# Editing a nanobody against a DUF3791 protein

Our target was a DUF3791 domain-containing protein from Bacteroidales.

Target sequence: MNSDILRDKAEYLMSLISHFAERNGLSVPQAYRYVKRYGGICLVDEHYDIMHTLSFTDALGSMTMYMKRQGGAVG

Starting nanobody, numbered sequentially along the chain: QLQLQESGPGLVKPSETLSLTCTVSGGSVSDSNYYWGWIRQPPGKGLEWIGHILGSGSALYNPSLENRVTISVDTSKNQFSLKLSSVTAADTAVYYCARIDRYRASEGGLFYRGQGTLVTVSS

The two are predicted to dock like this:
């Protein structure tokens, strides 16, 4: 597996989590636990190839709505 | 030869659910190298991405359509589908199903789409 691709995915995921935290008044650890709990980690991993081509606002919105569909209350 | 064929009602009443099916031949919706997507083009406007799904059932949606959209896959029929709820006149568009090459999505030349089907939202 290409380590540069893995690094890029991880950085992208952390950027999404950081902005999710800021938008919703959470700490980064709180946001990470929430995103992991409601399937956001797996979503980003599976859909990275499309997500990173979208505007950041759209990608963050898509992840937020996905997690709501999974039972989350935030966003 | 890959073929994607949209099917479903061409007329939907406001507040009801738009429902379309894409039948795939010459390929498999289970092929993990591809996303299976829906796009639309309102009259006189550009293409709008609705969402896409993997053969596993994992889907991602355009947030501007929020929780009105559901995309599903039926691997036994080699089909995937779109449901868009609570439609208004703004949802009138030509709807296309598409196959997107997962590894080349950023190149723009990698999706194969059907002929499209006009769906009109009207009383």
């Amino acid at each position: 597996m290409n380590s540069d691709i893995l690094r890029d995915k991880a950085e992208y995921l952390m950027s999404l989590i950081s902005h999710f935290a800021e938008r919703n008044g959470l700490s980064v650890p709180q946001a990470y636990r929430y995103v992991k709990r409601y399937g956001g980690i797996c979503l980003v991993d599976e859909h990275y190839d499309i997500m990173h081509t979208l505007s950041f606002t759209d990608a963050l919105g898509s992840m937020t709505m996905y997690m709501k569909r999974q039972g989350g209350a935030v966003g | 030869q890959l073929q994607l064929q949209e099917s479903g009602p061409g007329l939907v009443k406001p507040s009801e659910t738009l429902s379309l099916t894409c039948t795939v031949s010459g390929g498999s919706v289970s092929d993990s190298n591809y996303y299976w997507g829906w796009i639309r083009q309102p009259p006189g406007k550009g293409l709008e991405w609705i969402g896409h799904i993997l053969g596993s059932g994992s889907a991602l949606y355009n947030p501007s359509l929020e929780n009105r959209v559901t995309i599903s896959v039926d691997t036994s029929k080699n089909q995937f589908s779109l449901k868009l709820s609570s439609v208004t006149a703004a949802d009138t568009a030509v709807y296309y199903c598409a196959r997107i090459d997962r590894y080349r999505a950023s190149e723009g030349g990698l999706f194969y789409r059907g002929q499209g089907t006009l769906v009109t939202v009207s009383s």

The structures and outcomes that follow were computed with a model, and none was verified by measurement.

## L60A

Let's begin in the binder's CDR2 loop. Versus the starting design, our current lead, the L60A variant was predicted to be a far weaker binder. Leu60 had nestled against the target's Leu43, His47, Met51 and Ser62. With alanine there, the model could not place the binder reliably. A methyl group was probably too small to fill that partly hydrophobic patch, and Leu60 stayed.

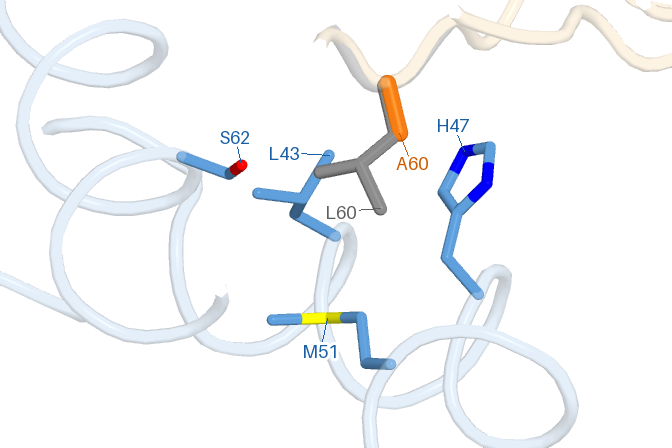
L60A, with the variant laid onto the earlier pose, showing the old side chain in gray, the new one in orange, and target Leu43, His47, Met51 and Ser62 in blue. Throughout, dashed lines are the polar contacts of just the one model drawn; some don't hold up in repeat predictions, and the text doesn't count them.

## E107Y

For E107Y, in CDR3, the model expected binding to rise. The binder's Glu107 had found no consistent partner, whereas tyrosine lay against the target's Ile50 and Leu54. An aromatic ring can cover such hydrocarbon side chains without the cost of burying a charge, which plausibly explained the gain. This design became the current lead.

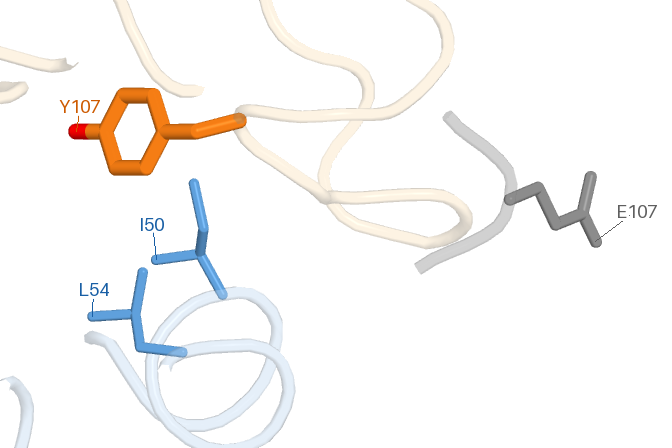
E107Y beside target Ile50 and Leu54, with the old binder laid onto the new pose.

## R102K

With R102K, also in CDR3, the modelled association with the target seemed to hold. The binder's Arg102 had hydrogen-bonded to the backbone of target Glu46 and rested against target Asp49, forming a salt bridge. Lysine only grazed Asp49, while binder Asn67 gained contact with target Met65. That contact, or the retained positive charge, may have cushioned the loss. With no clear gain, the lead kept arginine.

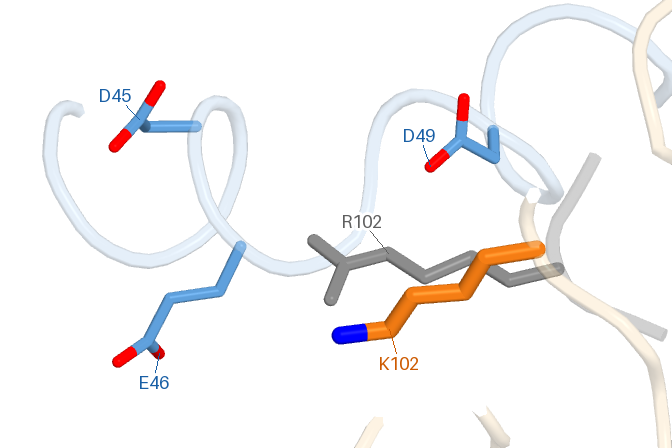
R102K with target Asp45, Glu46 and Asp49.

## S58G

Back in CDR2, binding with S58G was predicted to worsen sharply. The binder's Ser58 had hydrogen-bonded to the target's Glu46 and His47. Glycine, with no hydroxyl to offer, merely brushed His47, and binder Arg102 lost its packing against target Asp49. The missing hydrogen bonds were the likely cause, perhaps together with a floppier loop. Serine stayed.

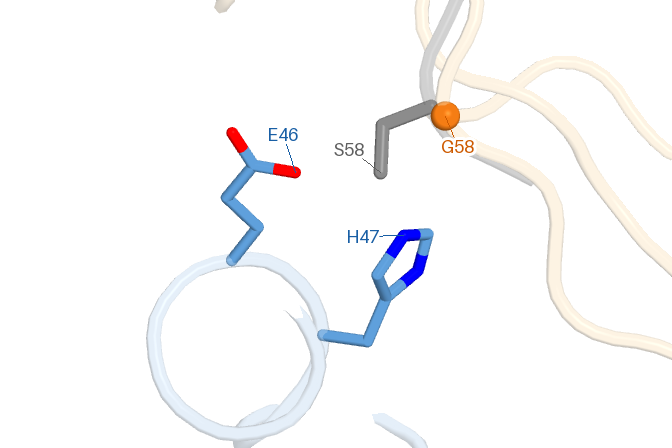
S58G with target Glu46 and His47.

## I100M

The verdict on I100M, in CDR3, was lower predicted affinity than the current lead's. Both side chains touched target Ile50. Elsewhere, binder Tyr35 gained a hydrogen bond to target Asp49, and binder Asn67 engaged target Met65 and Arg69. Meanwhile the binder's Arg102 and Ala105 lost their packing against target Asp49 and Ile50, respectively. This mixed exchange did not clearly explain the decline, and the edit was dropped.

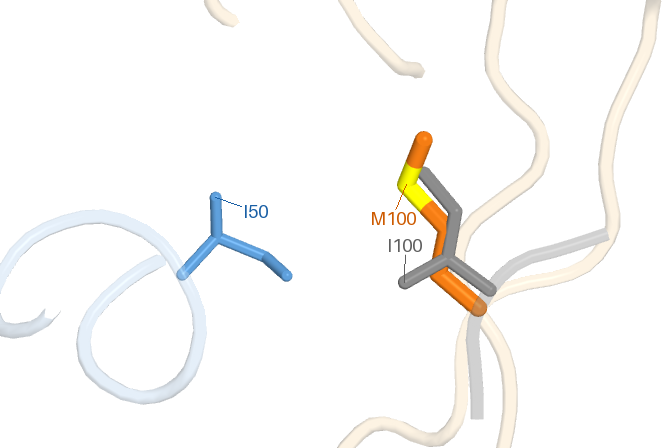
I100M next to target Ile50.

## H52D

Against the current lead, the CDR2 variant H52D was computed to be much the weaker binder. The binder's His52 had hydrogen-bonded to target His47 and leaned on target Ile50. With aspartate, no dependable bound arrangement emerged. A short, charged side chain presumably made a poor substitute for a ring beside hydrophobic Ile50, so histidine remained.

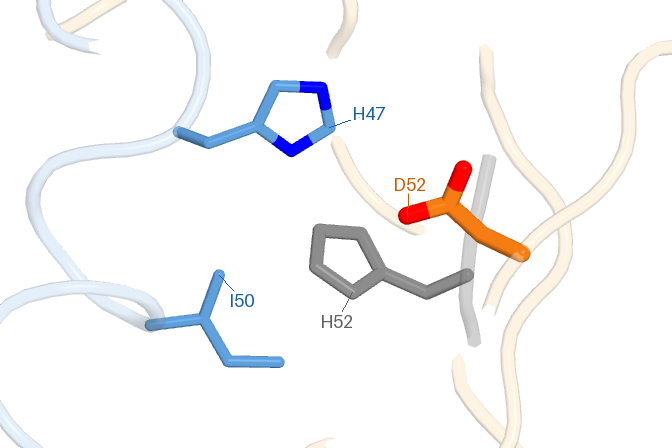
H52D with target His47 and Ile50.

## A105D

For A105D, in CDR3, binding was expected to rise. The binder's Ala105 had sat against target Asp49 and Ile50, yet aspartate barely reached Ile50. Now consider its neighbours: binder Tyr103 gained contact with target Asp49, and binder Ser106 with target Thr53. Aspartate, which favors water, may have shifted the loop so that those neighbours fitted better. The current lead now carried both E107Y and A105D.

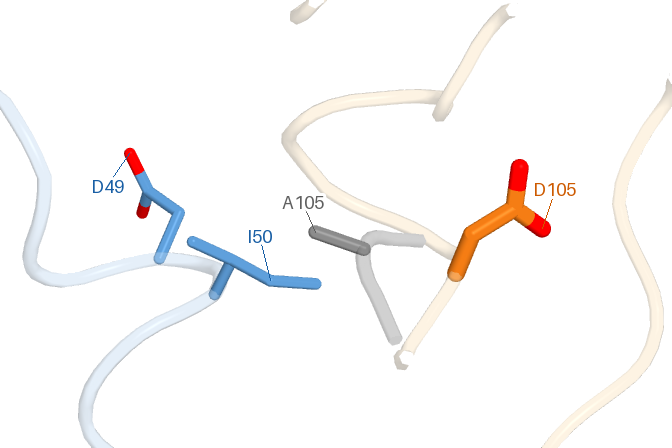
A105D with target Asp49 and Ile50.

## Y61K

With Y61K, in CDR2, the predicted association deteriorated badly. The backbone hydrogen bond to target Ser62 survived, but where the binder's Tyr61 had lain against target Arg69, lysine brought a like charge close. Binder Val69 lost its backbone hydrogen bond to that arginine, and binder Arg102 lost its packing and salt bridge with target Asp49.

There were gains too: binder Glu66 touched target Met65 and formed a salt bridge with Arg69, and binder Tyr35 met Asp49. Repulsion and the lost contacts apparently outweighed them, and tyrosine stayed.

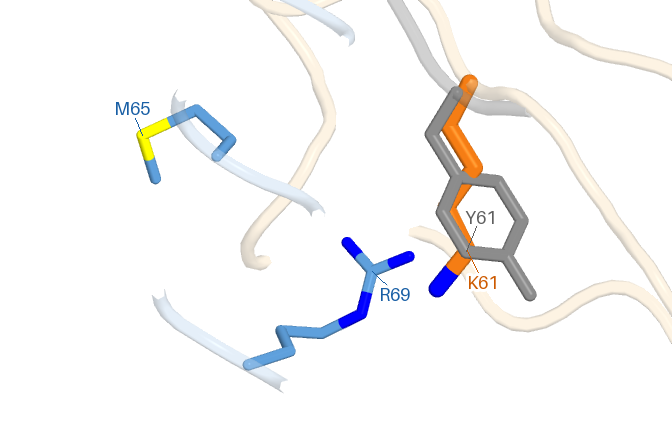
Y61K with target Met65 and Arg69.

## Y35M

Over in CDR1, binding with Y35M was predicted to worsen greatly. The binder's Tyr35 had hydrogen-bonded to the backbone of target Glu46 while pressing against target His47 and Ile50. Methionine kept only the Ile50 contact, and binder Tyr103 came away from target Asp49. A flexible hydrophobic chain seemed insufficient here, and the lead was unchanged.

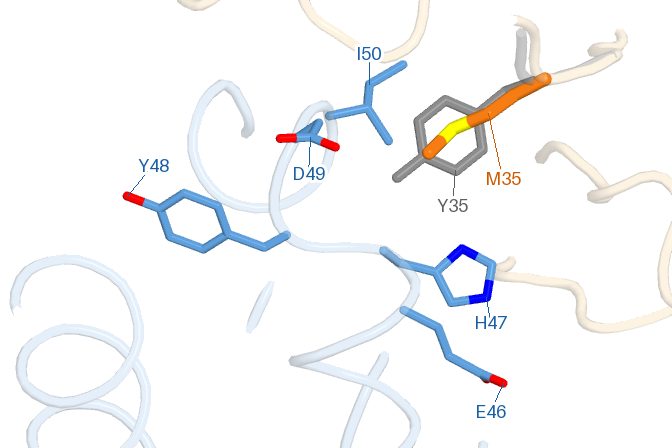
Y35M with target residues Glu46 through Ile50.

## Y61W

Y61W, in CDR2, left predicted affinity diminished relative to the current lead. Like tyrosine, tryptophan made the backbone hydrogen bond to target Ser62 and lay against target Arg69. It also reached the target's Met65 and Tyr66. The contacts therefore did not account for the loss, a reminder that touching more of the target need not help. The lead kept Tyr61.

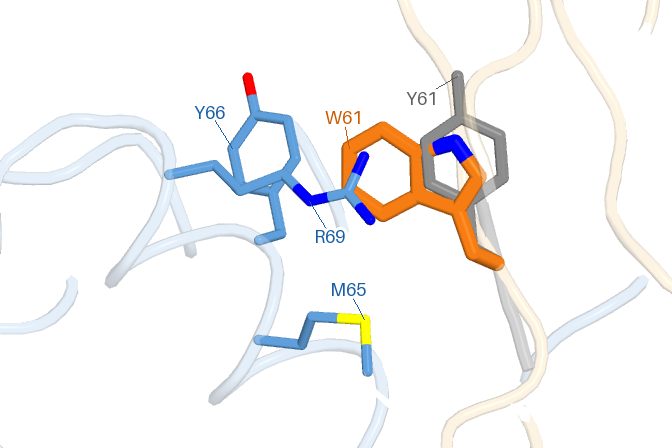
Y61W with target Met65, Tyr66 and Arg69.

## L60P

Compared with the current lead, the CDR2 variant L60P was predicted to bind far more weakly. Leucine's seat against target Leu43, His47, Met51 and Ser62 gave way to a complex the model could not settle on. Proline lacks leucine's reach and constrains the backbone, and either could have mattered. The edit was discarded.

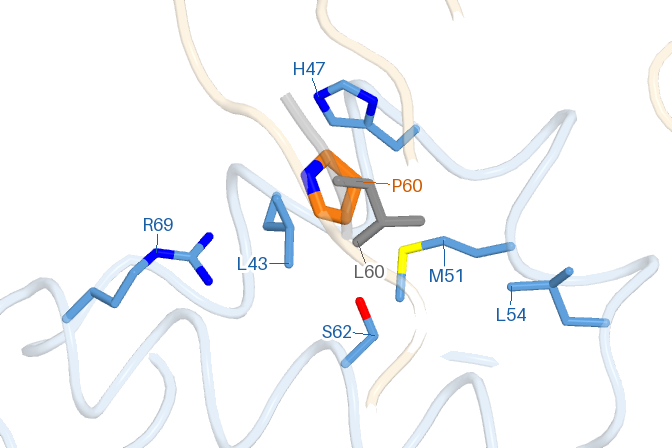
L60P with target Leu43, His47, Met51, Leu54, Ser62 and Arg69.

## Y35R

For Y35R, in CDR1, the model expected binding to fall. Arginine preserved tyrosine's hydrogen bond to the backbone of target Glu46 and its contact with target Ile50. It lost the packing against target His47, however, and binder Tyr103 again left target Asp49. The hydrogen bond seemed to be only part of tyrosine's job, and Tyr35 stayed.

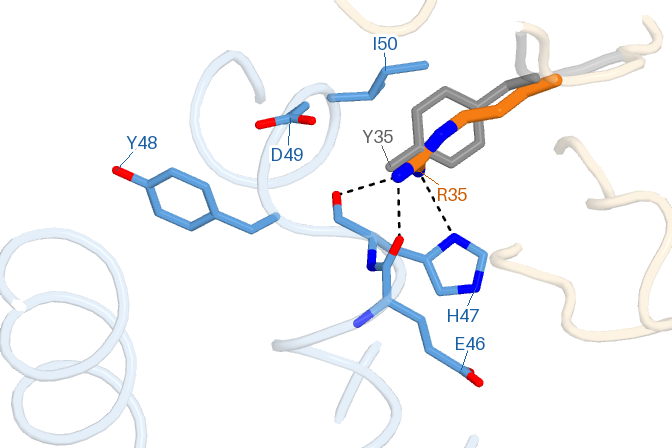
Y35R with target residues Glu46 through Ile50.

## L60S

With L60S, in CDR2, the modelled association seemed to deteriorate severely. Leucine had covered the patch around target Leu43 and Met51, whereas the serine design had no trustworthy placement. Small and polar, serine probably could not replace that hydrophobic packing. The lead retained leucine.

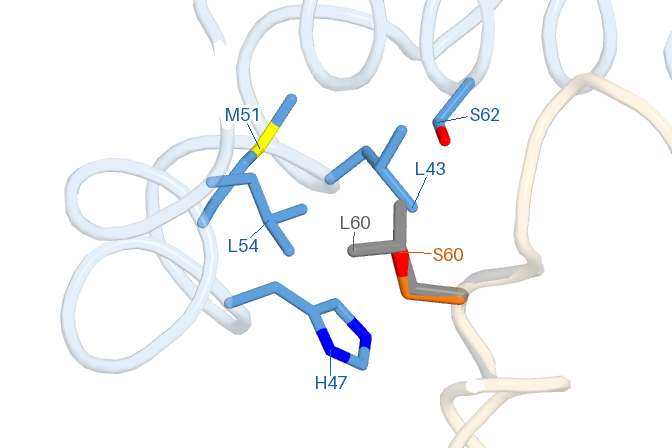
L60S, with the variant laid onto the earlier pose, among target Leu43, His47, Met51, Leu54 and Ser62.

## L60I

What about leucine's isomer? Binding with L60I was predicted to worsen steeply. Isoleucine touched the same target residues, Leu43, His47, Met51 and Ser62, so the contacts alone offered no explanation. It branches closer to the backbone, which suggested that this site cared about shape as well as hydrophobicity. The binder kept Leu60.

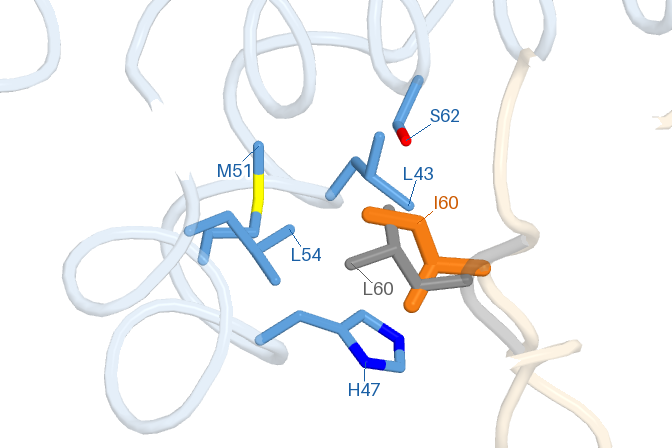
L60I among target Leu43, His47, Met51, Leu54 and Ser62.

## D105Y

The result for D105Y, in CDR3, was predicted affinity far below the current lead's. The binder's Asp105 had only skimmed target Ile50, and tyrosine settled against target Thr53. But the binder's Tyr103, Ser106 and Tyr107 lost their respective contacts with target Asp49, Thr53 and Ile50. The bulky ring may have displaced its neighbours, again suggesting that this position acted through the loop's arrangement. Aspartate stayed.

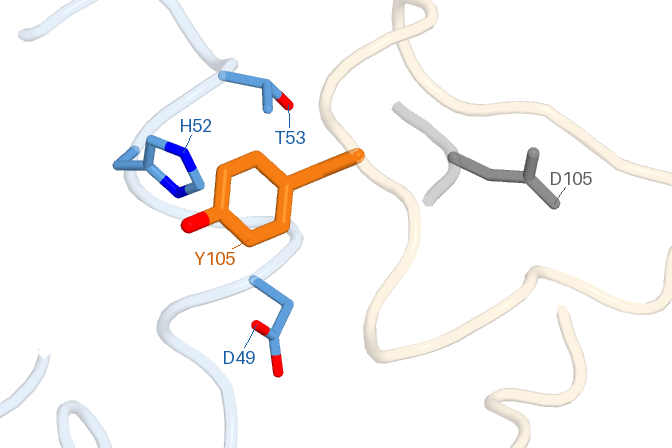
D105Y beside target Asp49, His52 and Thr53, with the old binder laid onto the new pose.

## Y35F

Versus the current lead, the CDR1 variant Y35F was predicted to be the weaker binder, and it was not kept. Phenylalanine still pressed against target His47 and Ile50, but without a hydroxyl it lost the hydrogen bond to the backbone of target Glu46. Recall that arginine had kept that bond and lost His47, while methionine had lost both and fared worst. Ring and hydroxyl each appeared to contribute.

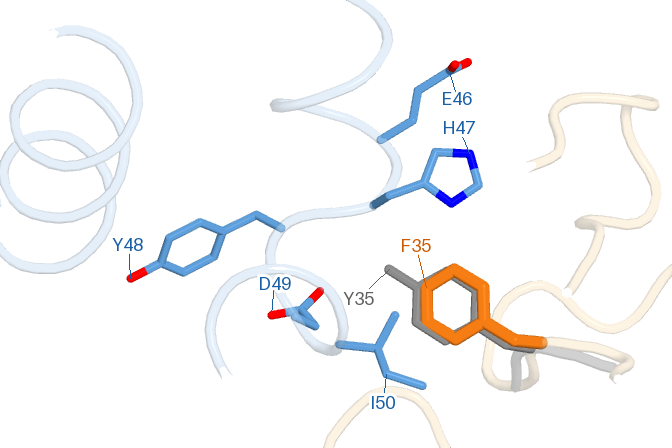
Y35F with target residues Glu46 through Ile50.

## E107Y and A105D together

The best design carried E107Y and A105D. It was predicted to bind far better than the starting nanobody, and its interface was modelled with confidence.

Final sequence: QLQLQESGPGLVKPSETLSLTCTVSGGSVSDSNYYWGWIRQPPGKGLEWIGHILGSGSALYNPSLENRVTISVDTSKNQFSLKLSSVTAADTAVYYCARIDRYRDSYGGLFYRGQGTLVTVSS

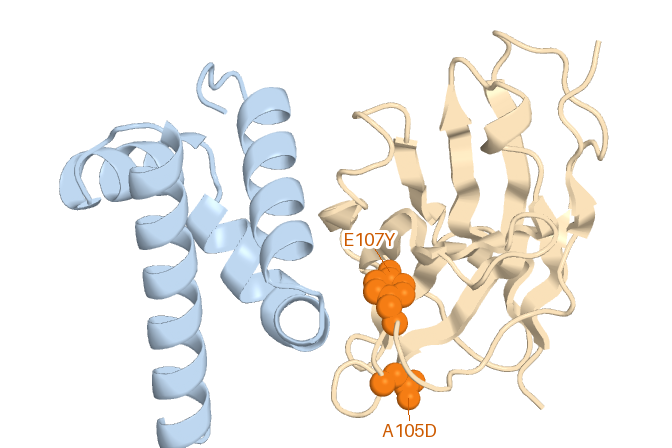
The final complex, with the target in pale blue, the binder in pale orange, and the side chains changed by E107Y and A105D as orange spheres.

So what did this target want? In the binder's CDR2, the predictions favored leucine specifically at position 60, against target Leu43 and Met51. They favored hydrogen bonding from binder His52 and Ser58 to target His47, and binder Tyr61 beside target Arg69. In CDR1, they favored Tyr35, with both ring and hydroxyl.

In CDR3, where the gains came, they favored an aromatic residue at 107 over target Ile50 and Leu54, aspartate at 105 and isoleucine at 100, with either arginine or lysine at 102. They argued against shrinking or reshaping the binder's Leu60, removing the hydroxyl at 35 or 58, and placing a negative charge at 52, a positive charge or larger ring at 61, or a bulky ring at 105.